# Fitting a nanobody to a translational machinery protein

How do we get flexible loops to grip a surface where helix meets strand, and where greasy side chains lie among polar and charged ones? Any group we bury gives up its water and needs something in return. We face that problem on a translational machinery protein from Massilia eurypsychrophila, possibly a single domain of it.

Here is the target: MSFNNAVVWIDHTKAQVIHFNADAADSESMKTHSTHPHPHQRHGDTHANEDDNTRFFDDIAAALTDAQQILVVGPAQEKTVFVSHLTATMPALAEKIKAVETVDHPSNGELLAHARKYFVSAGGLR

Here is our starting nanobody: EVQLVESGGGLVQAGGFLRLSCELRGSTLSTAIMAWFRQAPGKEREFVAGMFGVEFYGEFVKGRFTISRDNAKSTVYLQMSSLKPEDTAIYFCARAEELPDIENANGPHYWGRGTQVTVSS

Backbone model:
């Protein structure tokens, strides 16, 4: 089944990607695999976490490559950092992002409903 | 050198609409990272909407506000609809320096004076 629309919800631990049209949807989840807590290091060391975030964002980007319209959402700054990452590394994909919205921890059903409503009003659900 | 001039605020009844304008002077709008923030009495500034090609919206907006721009007039707009009394605030236009900072009230170096929006019940 071919879906032109996608929504991704991102926080600091996971992402939920839903591909959809008016009638159907297919979802997948990605989790950060940061396993670099450094109990012997000062709080705030992020060098290892930065590498894990890049891989995490690249995994999300790979899930989105076939979409024609993308809505990016999330509760905190990870959504904006993700968009900044795509703008720098995959500008053609970044141009398909239609909006970035703050959405706090939705269920999959809530996320899909929100995304469908957005695309109906913004540019037509395809 | 860089100036942000807001206009369009005023008094409106609940359920009404208002269009805010922000003219960017001394810089090119099409490459600028622009944002609207608001501050109600006794509250911290909070992100409303932003734009750098892609539109960014805060949680409370819920589809009621739309950001847009007219590069020929060097102006960013905030179209507000379905206004509620809790939307009463001073609305500020701002220019962020980096995209990850667009939602951070401490990120922008350039701010307008603000325009008052008052929504009566």
């Amino acid at each position: 089944m071919s879906f032109n629309n996608a929504v991704v919800w991102i926080d600091h631990t996971k992402a939920q990607v839903i591909h959809f049209n008016a009638d159907a949807a297919d979802s997948e989840s990605m989790k950060t695999h940061s396993t670099h807590p450094h109990p012997h290091q000062r709080h705030g060391d992020t060098h290892a976490n930065e590498d894990d975030n890049t891989r995490f964002f690249d995994d999300i980007a790979a899930a989105l490559t076939d979409a024609q319209q993308i809505l990016v959402v999330g509760p905190a700054q990870e959504k904006t950092v993700f968009v900044s990452h795509l703008t720098a590394t995959m500008p053609a994909l970044a141009e398909k992002i239609k909006a970035v919205e703050t959405v706090d921890h939705p269920s999959n059903g809530e996320l899909l409903a929100h995304a469908r409503k957005y695309f109906v009003s913004a540019g037509g659900l395809r | 050198e860089v100036q942000l001039v807001e206009s369009g605020g005023g008094l409106v009844q609940a359920g009404g609409f208002l269009r805010l304008s922000c003219e960017l002077r001394g810089s090119t709008l099409s490459t600028a990272i622009m944002a609207w923030f608001r501050q109600a009495p006794g509250k911290e500034r909070e992100f409303v909407a932003g734009m750098f090609g892609v539109e960014f919206y805060g949680e409370f907006v819920k589809g009621r506000f739309t950001i847009s721009r007219d590069n020929a007039k060097s102006t960013v707009y905030l179209q507000m609809s379905s206004l509620k009394p809790e939307d009463t605030a001073i609305y500020f236009c701002a220019r962020a320096e980096e995209l990850p900072d667009i939602e951070n009230a401490n990120g922008p170096h350039y701010w307008g004076r603000g325009t008052q929006v008052t929504v009566s019940s």

Every structure and binding effect here is computed, not measured. Numbering runs sequentially along each chain, without an antibody scheme. A script chooses the substitutions, and each mutant is built on and compared with the current lead. Substitutions always refer to the nanobody.

## 1. p.Val54Ile

With p.Val54Ile in CDR2, predicted affinity increases. The starting nanobody has no reliable placement, whereas Ile54 rests against target Ile97 and Ala99. The extra carbon plausibly helps it reach this nonpolar patch. This mutant becomes the current lead.

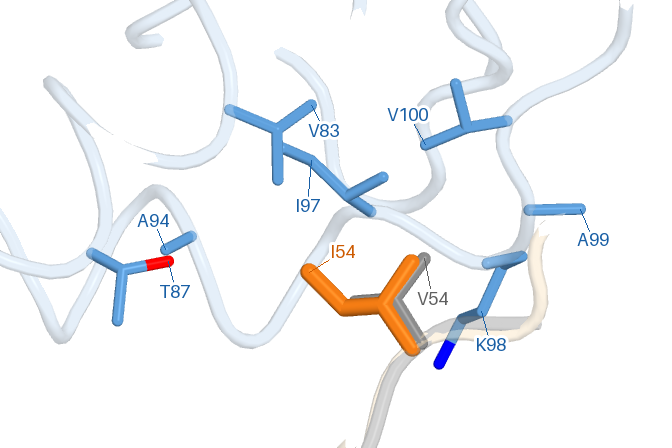
Here p.Val54Ile is drawn with target Ile97, Lys98, Ala99 and neighbours, the old side chain gray, the new orange and the target blue. Dashes in these pictures mark polar contacts in a single prediction; the text counts only contacts that most of the models share.

## 2. p.His109Lys

In CDR3, p.His109Lys leaves computed binding about level. Neither residue keeps contact with the target, so the added charge has no evident partner. We retain histidine.

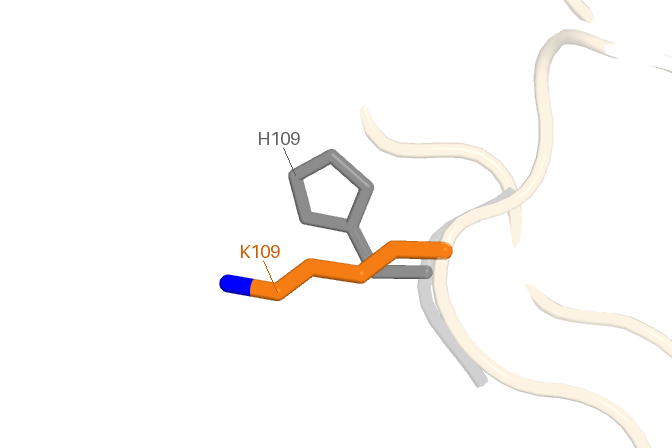
Around p.His109Lys, no target residue is close enough to draw.

## 3. p.Glu55Pro

The modelled interface improves with p.Glu55Pro in CDR2. Glutamate offers only a backbone hydrogen bond to target Val100. Proline preserves that bond and lays its ring against target Lys98 and Ala99, perhaps also steadying the loop. We carry it forward.

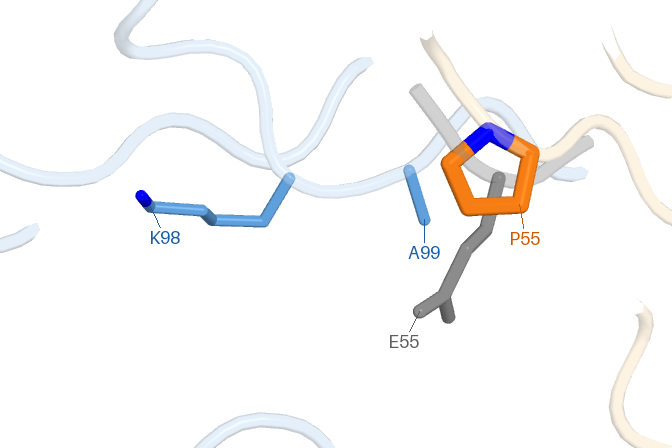
We see p.Glu55Pro beside target Lys98 and Ala99.

## 4. p.His109Lys

On this new background, p.His109Lys again makes little difference to predicted affinity. The position still has no lasting target contact, and the current lead stands.

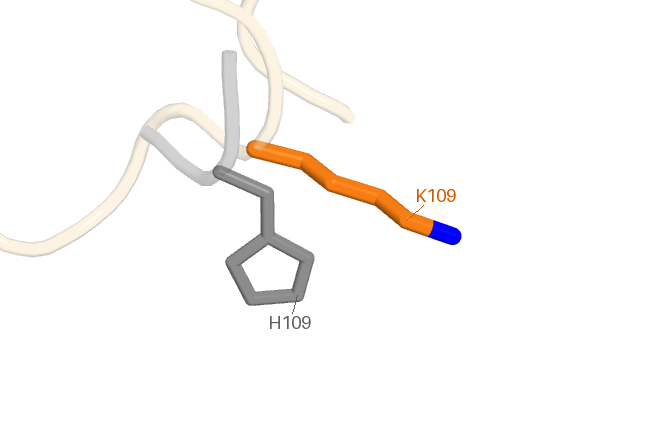
This view of p.His109Lys has no target residue within range.

## 5. p.Gly58Ile

Computed binding goes down sharply with p.Gly58Ile in CDR2. Glycine just grazes target Thr102, and with isoleucine the nanobody can no longer be placed reliably. A branched side chain may not fit, or the loop may need glycine's backbone freedom. Glycine stays.

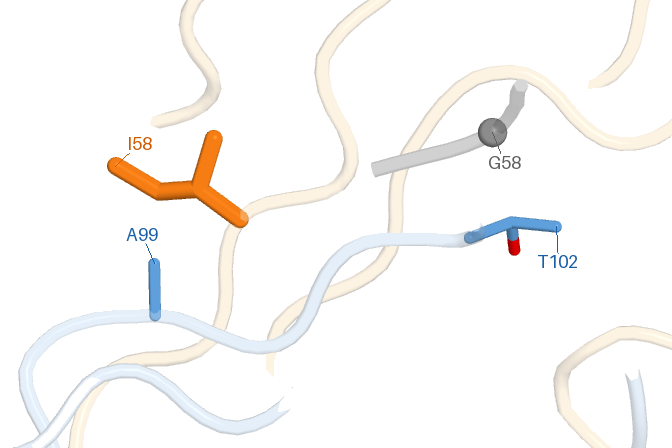
The p.Gly58Ile mutant is laid onto the earlier pose, near target Ala99 and Thr102.

## 6. p.Leu99Lys

With p.Leu99Lys in CDR3, the modelled interface deteriorates badly. Leucine lies against Val83 and Ser84 of the target helix, while lysine finds no stable contact. A new hydrogen bond from nanobody Glu103 to target Thr102 does not compensate. This spot seems to suit an uncharged, greasy group, and we keep leucine.

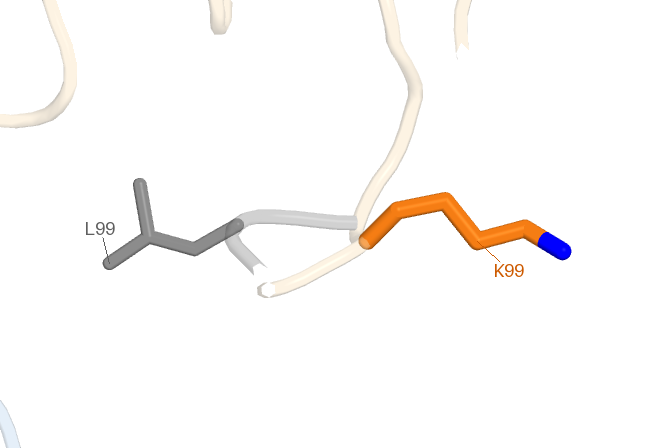
For p.Leu99Lys, the old binder is laid onto the new pose, with no target residue near enough to draw.

## 7. p.Tyr57Thr

Introducing p.Tyr57Thr in CDR2 decreases predicted affinity steeply. Threonine preserves the backbone pairing with target Val100 and Thr102 and adds a hydrogen bond to Thr102, but loses tyrosine's packing against Glu101.

Nearby, nanobody Ile54 picks up target Lys98, but Pro55 lets go of it and Phe56 leaves target Thr80. I infer that the aromatic ring helps seat the whole loop. Tyrosine remains.

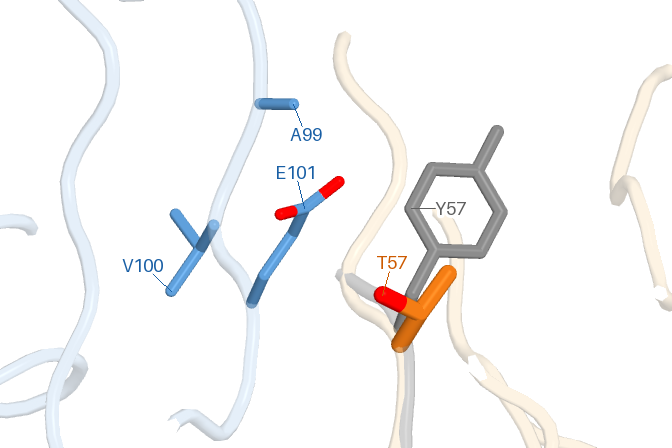
Target Ala99, Val100 and Glu101 accompany p.Tyr57Thr.

## 8. p.Ile54Pro

Computed binding hardly moves with p.Ile54Pro. Proline still meets target Ile97 but gives up Ala99. Since valine fares worse than isoleucine here, size alone cannot explain the pattern; proline's rigidity may offset its lost contact. The current lead keeps isoleucine.

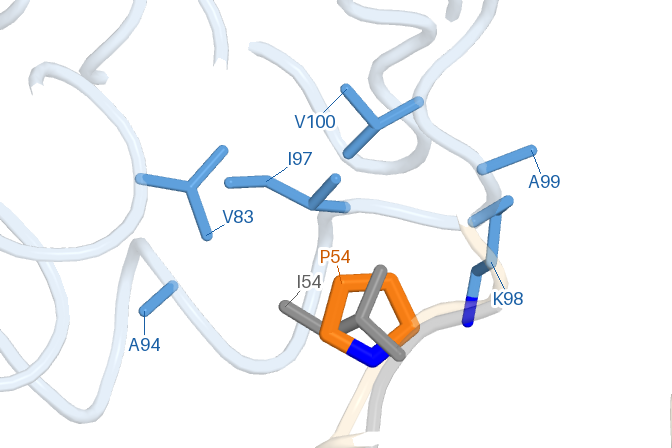
The close-up shows p.Ile54Pro among target residues including Ala94, Ile97 and Ala99.

## 9. p.Pro100Leu

For p.Pro100Leu in CDR3, predicted affinity increases. Proline only brushes Thr80 and Val81 on the target helix, whereas leucine settles against both. Its longer reach probably buries more of their methyl groups. Leu100 joins the current lead.

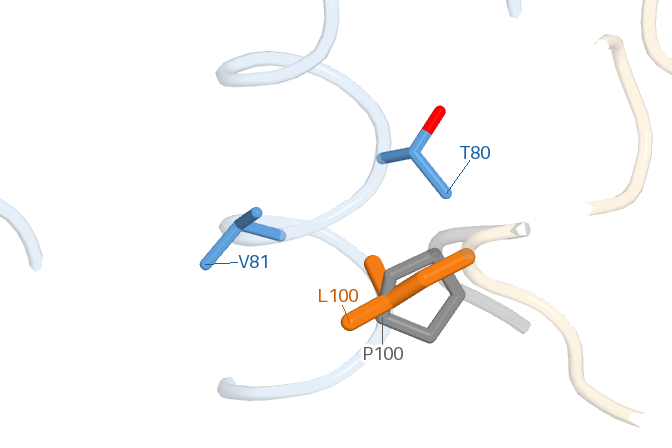
Here is p.Pro100Leu next to target Thr80 and Val81.

## 10. p.Gly53Ser and p.His109Lys

Together, p.Gly53Ser in CDR2 and p.His109Lys in CDR3 make computed binding go up. Neither position holds a target contact before or after, so the contacts offer no explanation. Lysine's earlier neutrality makes serine tempting to credit, but serine is never tested alone. We keep both.

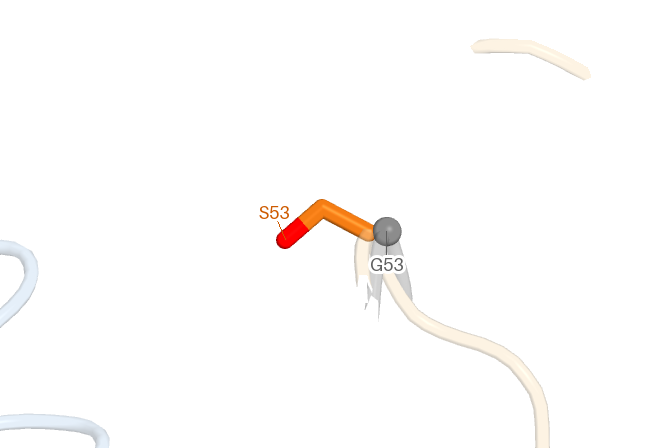
This view shows p.Gly53Ser, with no target residue close enough to appear.

## 11. p.Phe52Asn

The CDR2 substitution p.Phe52Asn improves the modelled interface. Phenylalanine's faint contact with target Thr87 disappears, asparagine makes no steady replacement, and nanobody Leu99 loses target Ser84. Those losses do not account for a gain, though shedding a poorly buried ring might help. Asn52 enters the current lead.

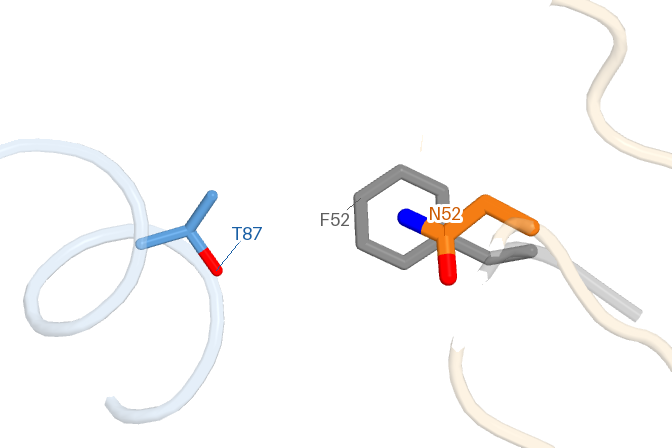
We see p.Phe52Asn with target Thr87.

## 12. p.Phe56Leu and p.Tyr57Ser

Predicted affinity decreases drastically when p.Phe56Leu and p.Tyr57Ser are combined in CDR2. In the current lead, Phe56 bridges target Thr80 and Val100, while Tyr57 covers Ala99 and Glu101 and pairs its backbone with Val100 and Thr102. Without both rings, no dependable binding position emerges. This mutant alone cannot apportion the blame, and we discard it.

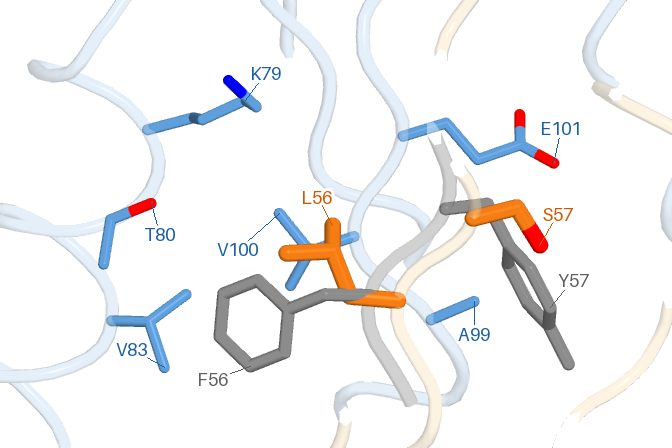
The p.Phe56Leu and p.Tyr57Ser mutant is laid onto the earlier pose, beside target residues including Thr80, Val100 and Glu101.

## 13. p.Pro55Leu

After p.Pro55Leu, computed binding goes down a long way. Leucine retains target Ala99 and the backbone bond to Val100, but loses Lys98. Nanobody Ile54 also slips off Ala99, and Leu100 loses its backbone hydrogen bond to target Gln77. Since proline outperforms both glutamate and leucine, its shape probably matters more than greasiness alone. Proline stays.

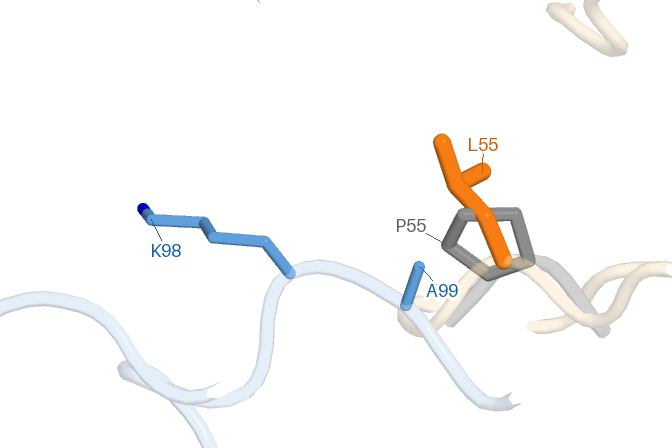
Target Lys98 and Ala99 are drawn with p.Pro55Leu.

## 14. p.Leu99Lys

Tried on the current lead, p.Leu99Lys again makes the modelled interface deteriorate severely. Leu99 now sits against target Thr80, which lysine merely skims, and nanobody Leu100 loses its backbone bond to target Gln77. Although its partners have shifted, this position still appears to need nonpolar packing. We retain leucine.

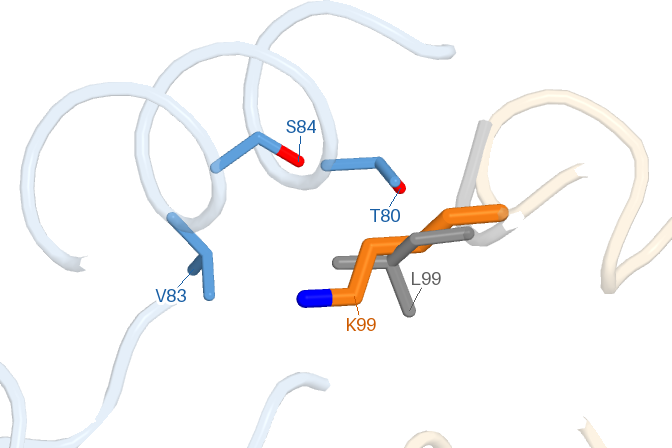
Here p.Leu99Lys appears with target Thr80, Val83 and Ser84.

## 15. p.Phe56Leu

On its own, p.Phe56Leu decreases predicted affinity greatly. Leucine reaches target Val100 but not Thr80, and an extra backbone hydrogen bond from nanobody Tyr57 to target Thr102 does not rescue it. This substitution therefore suffices for a large loss, probably because leucine cannot span strand and helix. Phenylalanine remains.

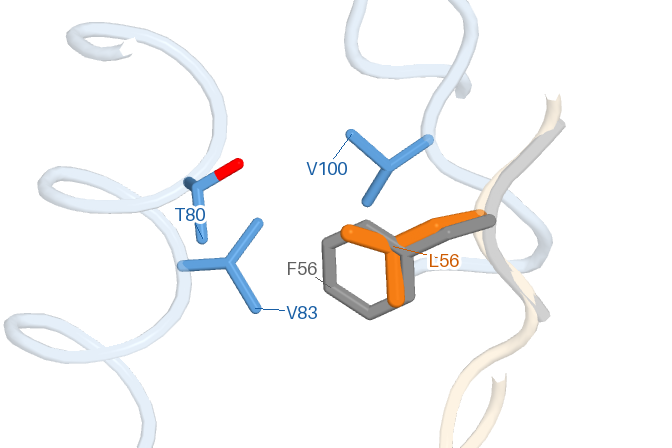
We see p.Phe56Leu with target Thr80, Val83 and Val100.

## 16. p.Phe56Pro

Computed binding goes down heavily with p.Phe56Pro. Where phenylalanine links target Thr80 and Val100, proline leaves the nanobody without a trustworthy placement. Like leucine, it presumably lacks the reach, and it may distort the backbone too. The current lead is unchanged.

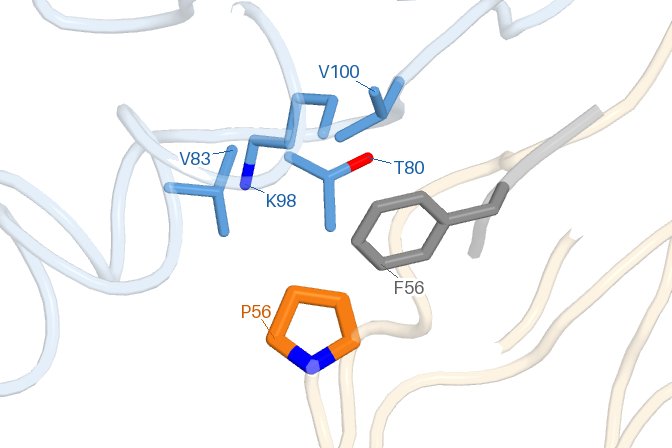
The p.Phe56Pro mutant is laid onto the earlier pose, near target Thr80, Val83, Lys98 and Val100.

## What this target wants

Our best design is mutant 11, carrying p.Phe52Asn, p.Gly53Ser, p.Val54Ile, p.Glu55Pro, p.Pro100Leu and p.His109Lys. Its predicted binding is far better than the start's, and its interface is modelled confidently.

Its sequence is: EVQLVESGGGLVQAGGFLRLSCELRGSTLSTAIMAWFRQAPGKEREFVAGMNSIPFYGEFVKGRFTISRDNAKSTVYLQMSSLKPEDTAIYFCARAEELLDIENANGPKYWGRGTQVTVSS

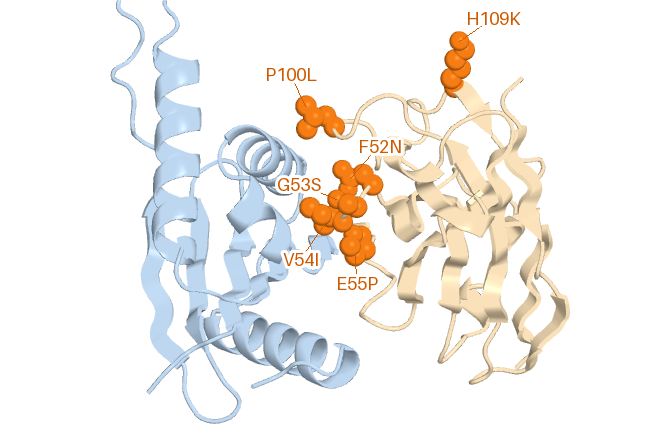
The whole final complex shows the target in pale blue, the binder in pale orange and side chains differing from the start as orange spheres.

The predictions favor a CDR2 that pairs its backbone with the target strand at Val100 and Thr102. Along that loop, they favor isoleucine or proline at 54 against target Ile97, proline at 55, phenylalanine at 56 bridging strand and helix, tyrosine at 57 and glycine at 58.

In CDR3, they favor leucines at 99 and 100 against the target helix around Thr80 and Val81. Nanobody Glu103 forms a salt bridge with target Lys79, while nanobody Glu59 touches target Thr102 but lies near the like-charged Asp104; neither glutamate is tested by substitution.

The things to avoid, by these predictions, are shrinking either aromatic at 56 or 57, replacing Pro55 with leucine, adding bulk at 58 and putting lysine at 99. An extra hydrogen bond never makes up for lost packing in these mutants.